Side-chain replacements in a minibinder against a Rheinheimera winged-helix protein

The target was a DNA-binding protein from Rheinheimera with a winged helix-turn-helix domain, and the sequence used may be only one domain of it: MINYEEFWLDVNQTKLKCKNNYLILDCWQNQLYIAGKYLRLNEIQKRLFACLLKNVTRKSDLFNYLWFDCPQQNPSNSYHQLLHQIRGLCRDNNLPCLLLTFPAYGVRLDIEAVESIAVRSETGGKVA

The starting design was a 63-residue minibinder: GPTQDEMLENIIEQAFDSIKNGKKEEKLKEILEKHSDYDEDEGDDELFEKLYEDLKEFLKEIQ

Co-folded model of the target and the binder:
């Protein structure tokens, strides 16, 4: 059985990064750094990104990590609302969708989308 | 029999177990994008069948 309190105690003191450091999640301050921007996240949004960066991607596992301390009456509905919020966050900040959804199974971080943002950021500043 | 959700979860899990390189993951992503009109909360039988058939064909190709 996973000790979710201990897991978040440890993770909340860290910064998590994708393999190429193009996306950095500050788990202490609930900020996502990407494409030269800092995006403020609420607690559950931060937990989602932290899970995805640690390869927790199955829906049933995510429900436990996200809401161990705040039981949801309808976890599936809360999960879909959360994904909708992230998609909105991406649109509002002119980012491609960072989520790759696998129906019924779960969700992953879309590594190709993260990498495409990094390439644009590096070349856009130097081409002018 | 199994529900649509159980069938999708199972076949996607089998795909991940069988995928060994990034080219095959890209094909899986293309299938999911092609079927972006499928909504697991709606459970439309026709949309489900189209998605599930493409996933079955994909799984046969990579095994």
């Amino acid at each position: 059985m996973i000790n979710y309190e201990e897991f978040w105690l440890d993770v909340n003191q860290t910064k998590l990064k994708c393999k190429n450091n193009y996306l950095i999640l500050d788990c202490w301050q609930n900020q996502l750094y990407i494409a030269g921007k800092y995006l403020r996240l609420n607690e559950i949004q931060k937990r989602l990104f932290a899970c995805l960066l640690k390869n927790v991607t199955r829906k049933s596992d995510l429900f436990n990590y996200l809401w161990f301390d705040c039981p949801q009456q309808n976890p599936s509905n809360s999960y879909h609302q959360l994904l909708h919020q992230i998609r909105g966050l991406c649109r509002d900040n002119n980012l491609p969708c960072l989520l790759l959804t696998f129906p019924a199974y779960g969700v992953r971080l879309d590594i190709e989308a993260v990498e495409s943002i990094a390439v644009r950021s590096e070349t856009g500043g130097k081409v002018a | 029999g199994p529900t649509q959700d159980e069938m999708l979860e199972n076949i996607i899990e089998q795909a991940f177990d069988s995928i060994k390189n990034g080219k095959k993951e890209e094909k899986l992503k293309e299938i999911l994008e092609k079927h972006s009109d499928y909504d697991e909360d709606e459970g439309d039988d026709e949309l489900f069948e189209k998605l599930y058939e493409d996933l079955k064909e994909f799984l046969k190709e990579i095994q």

The site lay around target residues Leu100 to Tyr105, where the strand residues Leu100, Phe102 and Tyr105 and the loop residues Pro103 and Ala104 offered a largely nonpolar surface. Around them stood the target's basic Arg58, Lys59 and Arg108, its acidic Asp110 and Glu112, and His80. The binder faced this site with its first two helices and adjoining loops. All structures here were computed, and every statement about binding is a prediction from a modelled interface, not a measurement.

Variant 1. Summary for E25R: a predicted setback. In the starting design, the binder's loop residue Glu25 formed a salt bridge with the target's Arg108. The variant could not be placed on the target with confidence, so its contacts are unknown, but setting one arginine beside another plausibly introduced repulsion.

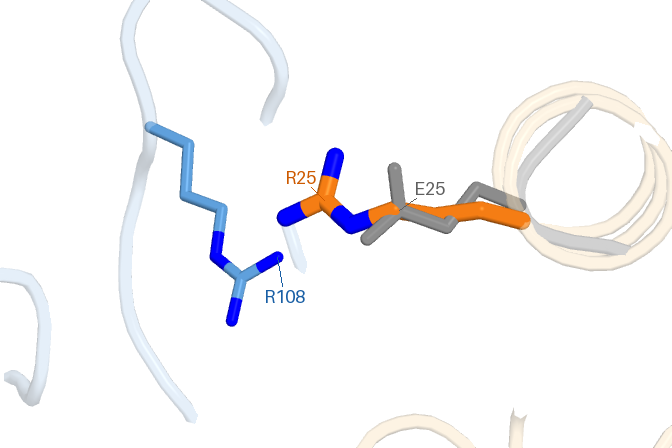
E25R laid onto the earlier design's pose near Arg108, with the old side chain gray, the new one orange and the target blue. Each close-up shows one of several predicted models, with close polar atoms joined by dashes; only those that persist from model to model count as bonds in the text.

Variant 2. For the binder in complex with the target, G1S was predicted to be affinity-neutral. Neither glycine nor serine at the binder's N-terminus held a lasting contact. Binder Leu32 picked up a contact with target Pro103, to no evident benefit, and the starting design was kept.

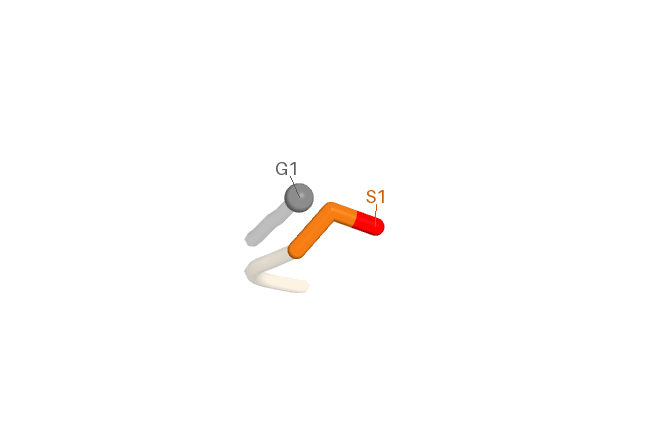
G1S, with no target residue close enough to be drawn.

Variant 3. The L51Y mutant was classed as neutral for predicted affinity. Leu51, in the binder's third helix, only grazed target Pro103, whereas tyrosine lay against it and hydrogen-bonded to its backbone. Gains elsewhere came with losses, including the bridge from binder Glu25 to target Arg108, so the effects may have cancelled. The replacement was not kept.

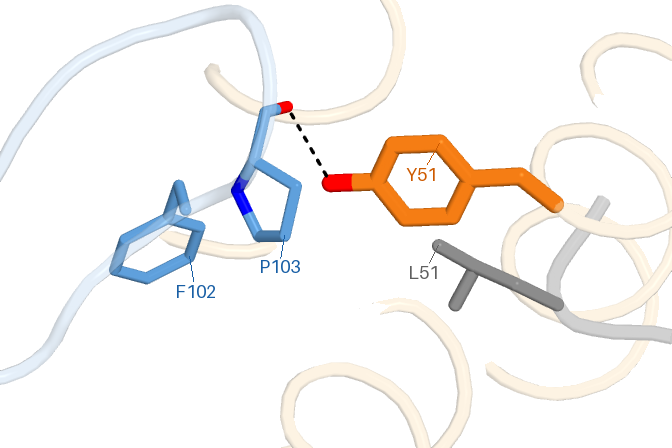
L51Y beside the target's Phe102 and Pro103.

Variant 4. Summary for K29S, L32W and D41S: a large predicted setback. In the binder's second helix, Lys29 had rested on target Leu100 and paired with Asp110 and Glu112, while Leu32 met Phe102. The binder's loop residue Asp41 had hydrogen-bonded to target His80. No reliable complex emerged. Serine lacks lysine's reach and charge, and tryptophan may have been too bulky, but the effects could not be separated.

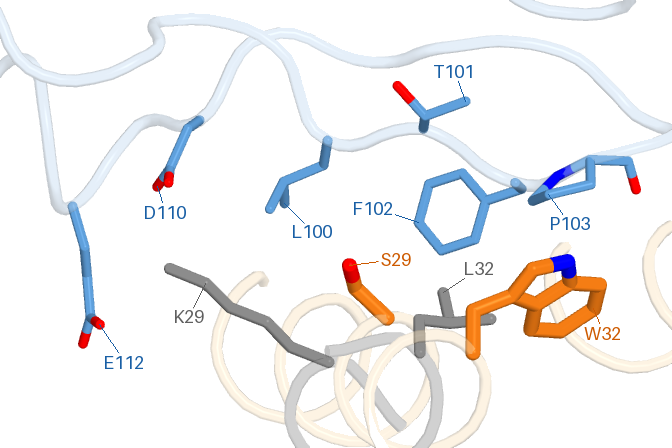
K29S and L32W with target residues Leu100 to Pro103, Asp110 and Glu112.

Variant 5. In complex with the target, the variant carrying L8Q, I12L and K29V was predicted to lose a great deal of affinity. In the binder's first helix, Leu8 had skimmed target Pro103 and Ala104, and Ile12 had nestled against Phe102, Pro103 and Tyr105. The new binding mode was uncertain. Like variant 4, this one removed the charge of binder Lys29, which suggests a shared cause without proving it.

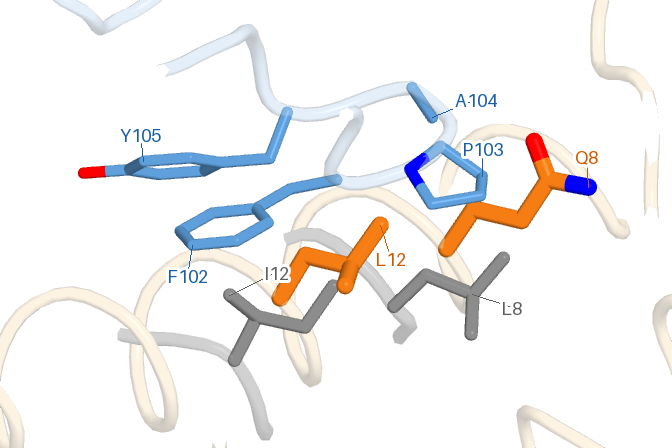
I12L and L8Q near the target's Phe102, Pro103, Ala104 and Tyr105.

Variant 6. The E42A mutant was classed as affinity-neutral in the prediction. This binder loop position made no persistent target contact as glutamate or alanine, so its charge seemed dispensable. The starting design remained the best design so far.

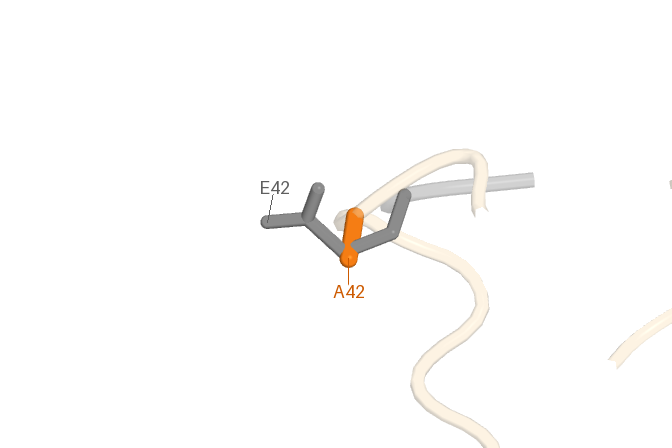
E42A, with no target residue near enough to show.

Variant 7. Summary for E40V: a setback in computed binding. The binder's loop residue Glu40 had formed a salt bridge with target Lys59, touched His80 and Pro103, and hydrogen-bonded to the backbone of Ala104. Valine kept only the Pro103 contact, and the neighboring binder Asp41 also let go of His80. A short nonpolar side chain evidently could not stand in for the carboxylate at this polar edge.

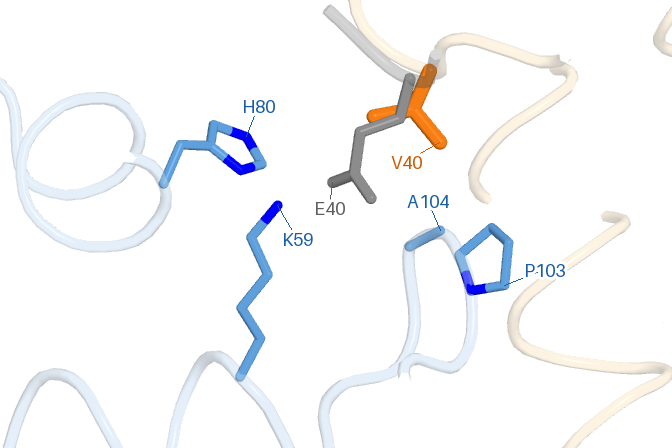
E40V with the target's Lys59, His80, Pro103 and Ala104.

Variant 8. For the bound complex, L8Y, F16Y and E26F together were predicted to reduce affinity. Binder Phe16, in the first helix, had lain against target Phe102, Tyr105 and Arg108. Binder Leu8 was peripheral, and Glu26, in the second helix, sat near the like charge of target Glu112. The variant had no dependable placement, and any relief from removing that charge was perhaps outweighed by the added bulk.

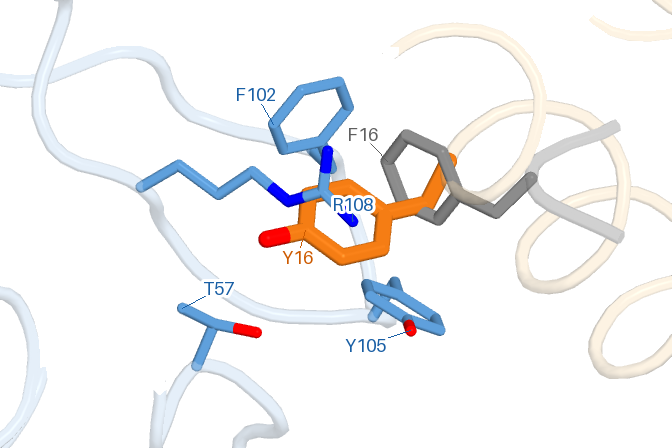
F16Y laid onto the earlier design's pose, with the target's Thr57, Phe102, Tyr105 and Arg108.

Variant 9. The mutant combining E25S, D41E and L51Y was classed as affinity-enhancing in the prediction. Binder Ser25 gave up the bridge to target Arg108 and brushed Glu112, Glu41 left His80, and Tyr51 again hydrogen-bonded to the backbone of Pro103. The binder settled differently, its Leu32 reaching target Leu100 and Pro103 while its Phe16 slipped off Phe102 and Tyr105. L51Y alone had been neutral, so no single replacement could be credited. All three were carried forward. The result also suggested that variant 1 suffered more from adding arginine than from losing a salt bridge.

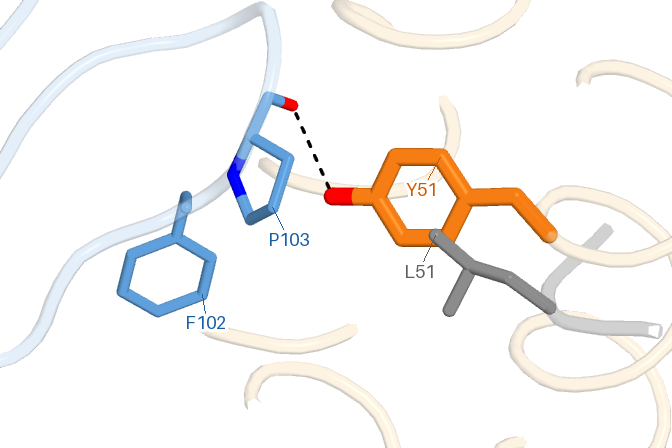
L51Y in this variant, next to the target's Phe102 and Pro103.

Variant 10. Summary for I12N, L28Q and L32P: a severe predicted setback. Binder Ile12, Leu28 and Leu32, from the first two helices, had all converged on target Phe102. No trustworthy complex was obtained. Polar amides are poor partners for that aromatic ring, and proline may also have distorted the second helix.

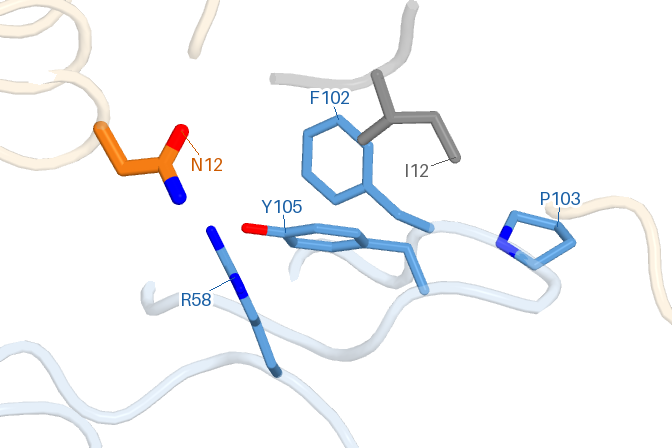
I12N laid onto the earlier design's pose, with the target's Arg58, Phe102, Pro103 and Tyr105.

Variant 11. With the target, the F16H, L32E and E42R variant was expected to bind far more weakly. In the best design so far, binder Phe16 touched target Arg108, Leu32 covered Leu100, Phe102 and Pro103, and Glu42 now paired with Lys59. The variant's position was unresolved. A carboxylate against nonpolar residues and a reversed charge beside Lys59 were both plausible costs.

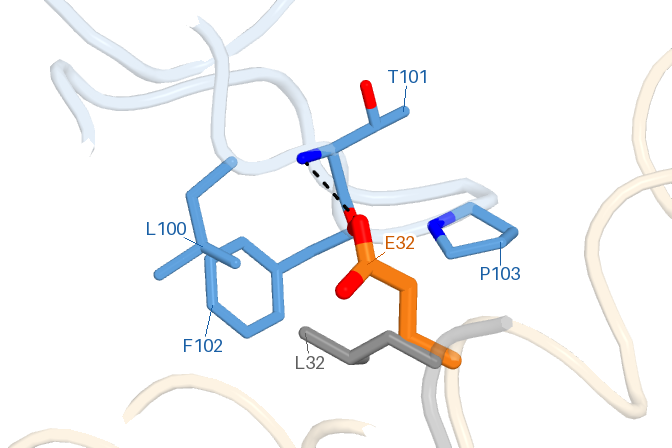
L32E facing the target's Leu100, Thr101, Phe102 and Pro103.

Variant 12. The D5T mutant was classed as a gain in predicted affinity. Asp5, early in the binder's first helix, had no stable contact by this stage, and threonine only lightly met target Ala104. Elsewhere, binder Phe16 returned to target Phe102 and Tyr105, and binder Glu40 took over the Lys59 bridge as Asp39 withdrew. The benefit may therefore have been indirect. D5T was carried forward.

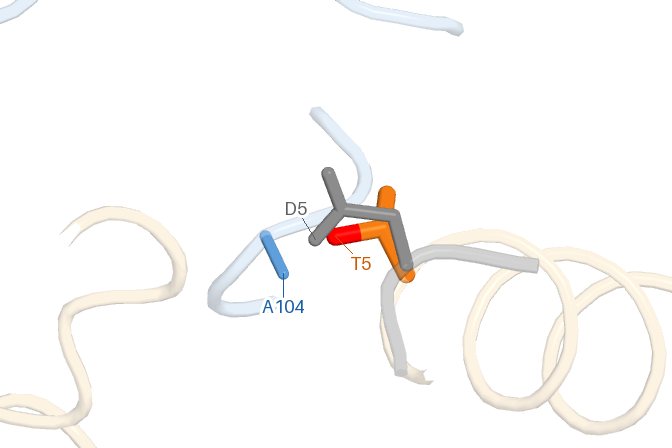
D5T beside the target's Ala104.

Variant 13. Summary for S36E, D45Q and E57D: a neutral change in computed binding. The binder's loop position 36 only grazed target Pro103 with either side chain, and positions 45 and 57 in its third helix stayed out of contact. These polar exchanges probably had little interface to affect, and they were not kept.

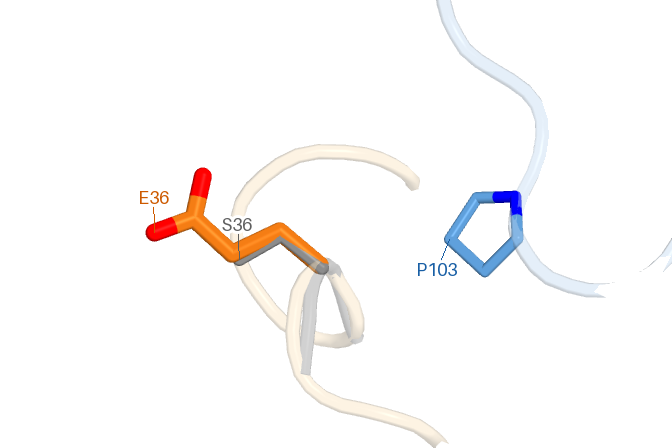
S36E near the target's Pro103.

Variant 14. For the binder on its target, I12P was predicted to reduce affinity. Proline still touched target Phe102 and Tyr105, as isoleucine had. However, binder Glu9 and Phe16 lost Tyr105, and binder Glu13 lost its salt bridge to target Arg58. Proline lacks the backbone NH that a helix needs, so it probably disturbed how the first helix presented these neighbors.

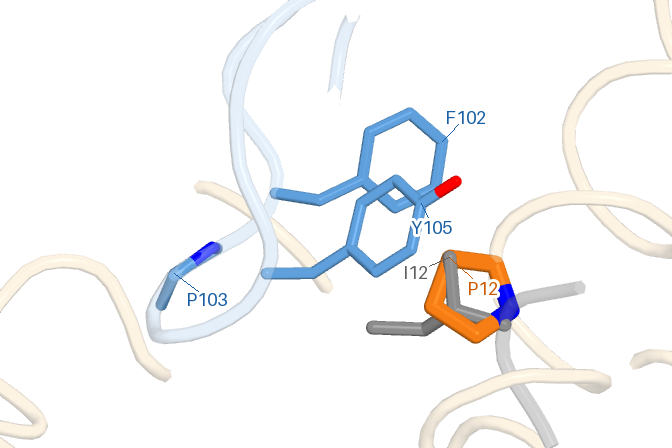
I12P with the target's Phe102, Pro103 and Tyr105.

Variant 15. The mutant with E13G, H35E and Y51E was classed as strongly affinity-reducing in the prediction. Binder Glu13 had bridged to target Arg58 and hydrogen-bonded to Tyr105. Binder His35, in the second helix, had skirted target Pro103, which Tyr51 engaged directly. No convincing bound arrangement remained. Glycine removed the side chain at 13, and the new glutamates probably suited the nonpolar Pro103 poorly.

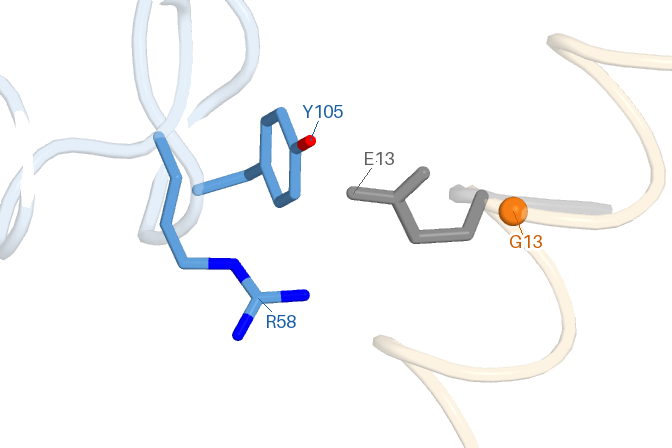
E13G laid onto the earlier design's pose, near the target's Arg58 and Tyr105.

Variant 16. Summary for E9Q, A15L and E42A: a predicted improvement. In the binder's first helix, Gln9 kept glutamate's contact with target Tyr105 and added one with Arg58. Positions 15 and 42 had no sustained contact before or after, and binder Tyr38 lost target Pro103. The new contact may have helped, or leucine may have steadied the helix, but neither was tested alone. All three replacements were carried forward.

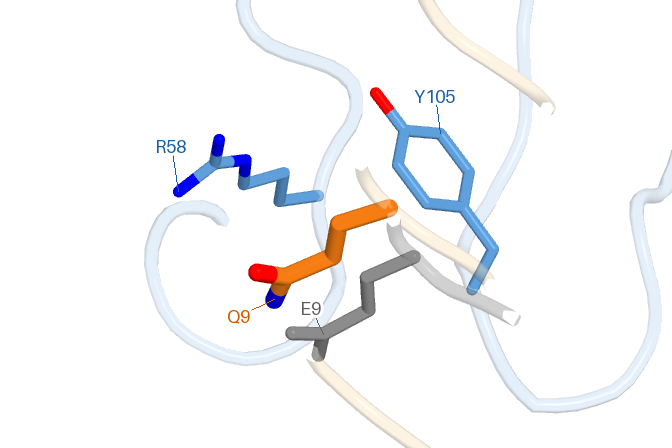
E9Q beside the target's Arg58 and Tyr105.

Variant 17. In the complex, E13Q, F16W and L28P together were predicted to weaken binding sharply. Binder Gln13 kept the hydrogen bond to target Tyr105 but could not form the Arg58 salt bridge. Trp16 retained phenylalanine's partners and also reached target Thr57, while Pro28 lost Phe102. The lost bridge, the lost packing and a proline in the second helix were all possible causes.

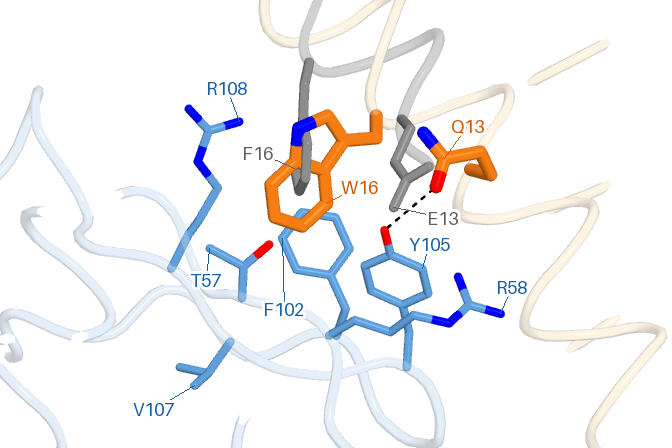
F16W and E13Q with the target's Thr57, Arg58, Phe102, Tyr105, Val107 and Arg108.

Variant 18. The L28V mutant was classed as affinity-reducing in the prediction. Binder Leu28 had sat against target Phe102, which the shorter valine scarcely reached. Binder Glu13 also lost its hydrogen bond to target Tyr105, though Tyr38 regained Pro103. Nonpolar character alone seemed insufficient here without leucine's length.

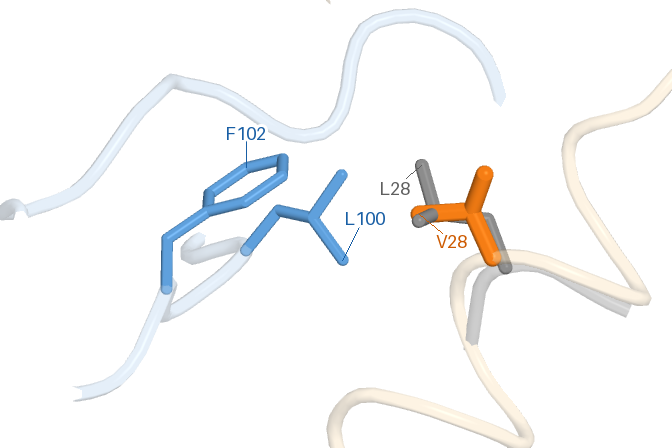
L28V near the target's Leu100 and Phe102.

The best design overall was variant 16, carrying D5T, E9Q, A15L, E25S, D41E, E42A and L51Y. It was predicted to bind far better than the starting design, with a confidently modelled interface. Its sequence was: GPTQTEMLQNIIEQLFDSIKNGKKSEKLKEILEKHSDYDEEAGDDELFEKYYEDLKEFLKEIQ

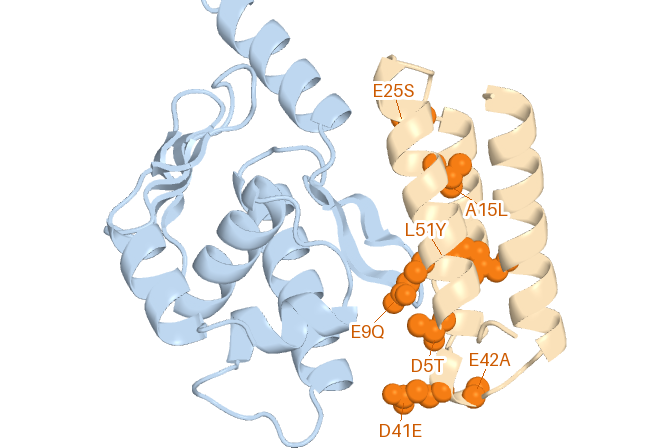
The final complex, with the target pale blue, the binder pale orange and side chains that differ from the start as orange spheres.

The predictions favored a well-fitted nonpolar cluster around the target's Phe102, supplied by binder Ile12, Phe16, Leu28 and Leu32. Ile12 and Phe16 also covered target Tyr105, and Leu32 extended to Leu100. Single replacements supported isoleucine over proline at 12 and leucine over valine at 28, while the evidence for 16 and 32 came from combined changes.

Around that cluster, the models favored complementary charges: binder Glu13 for target Arg58, Lys29 for Asp110 and Glu112, and Glu40 for Lys59. Of these, only Glu40 was tested alone. The final interface also used binder Gln9 against target Arg58 and Tyr105, Ser25 hydrogen-bonded to Glu112, Tyr38 against Ala104, and Tyr51 at the backbone of Pro103, although none was shown to help by itself. The predictions argued against arginine at binder position 25, valine at 40, prolines in the contacting helices, and shorter or more polar side chains facing the target's Phe102.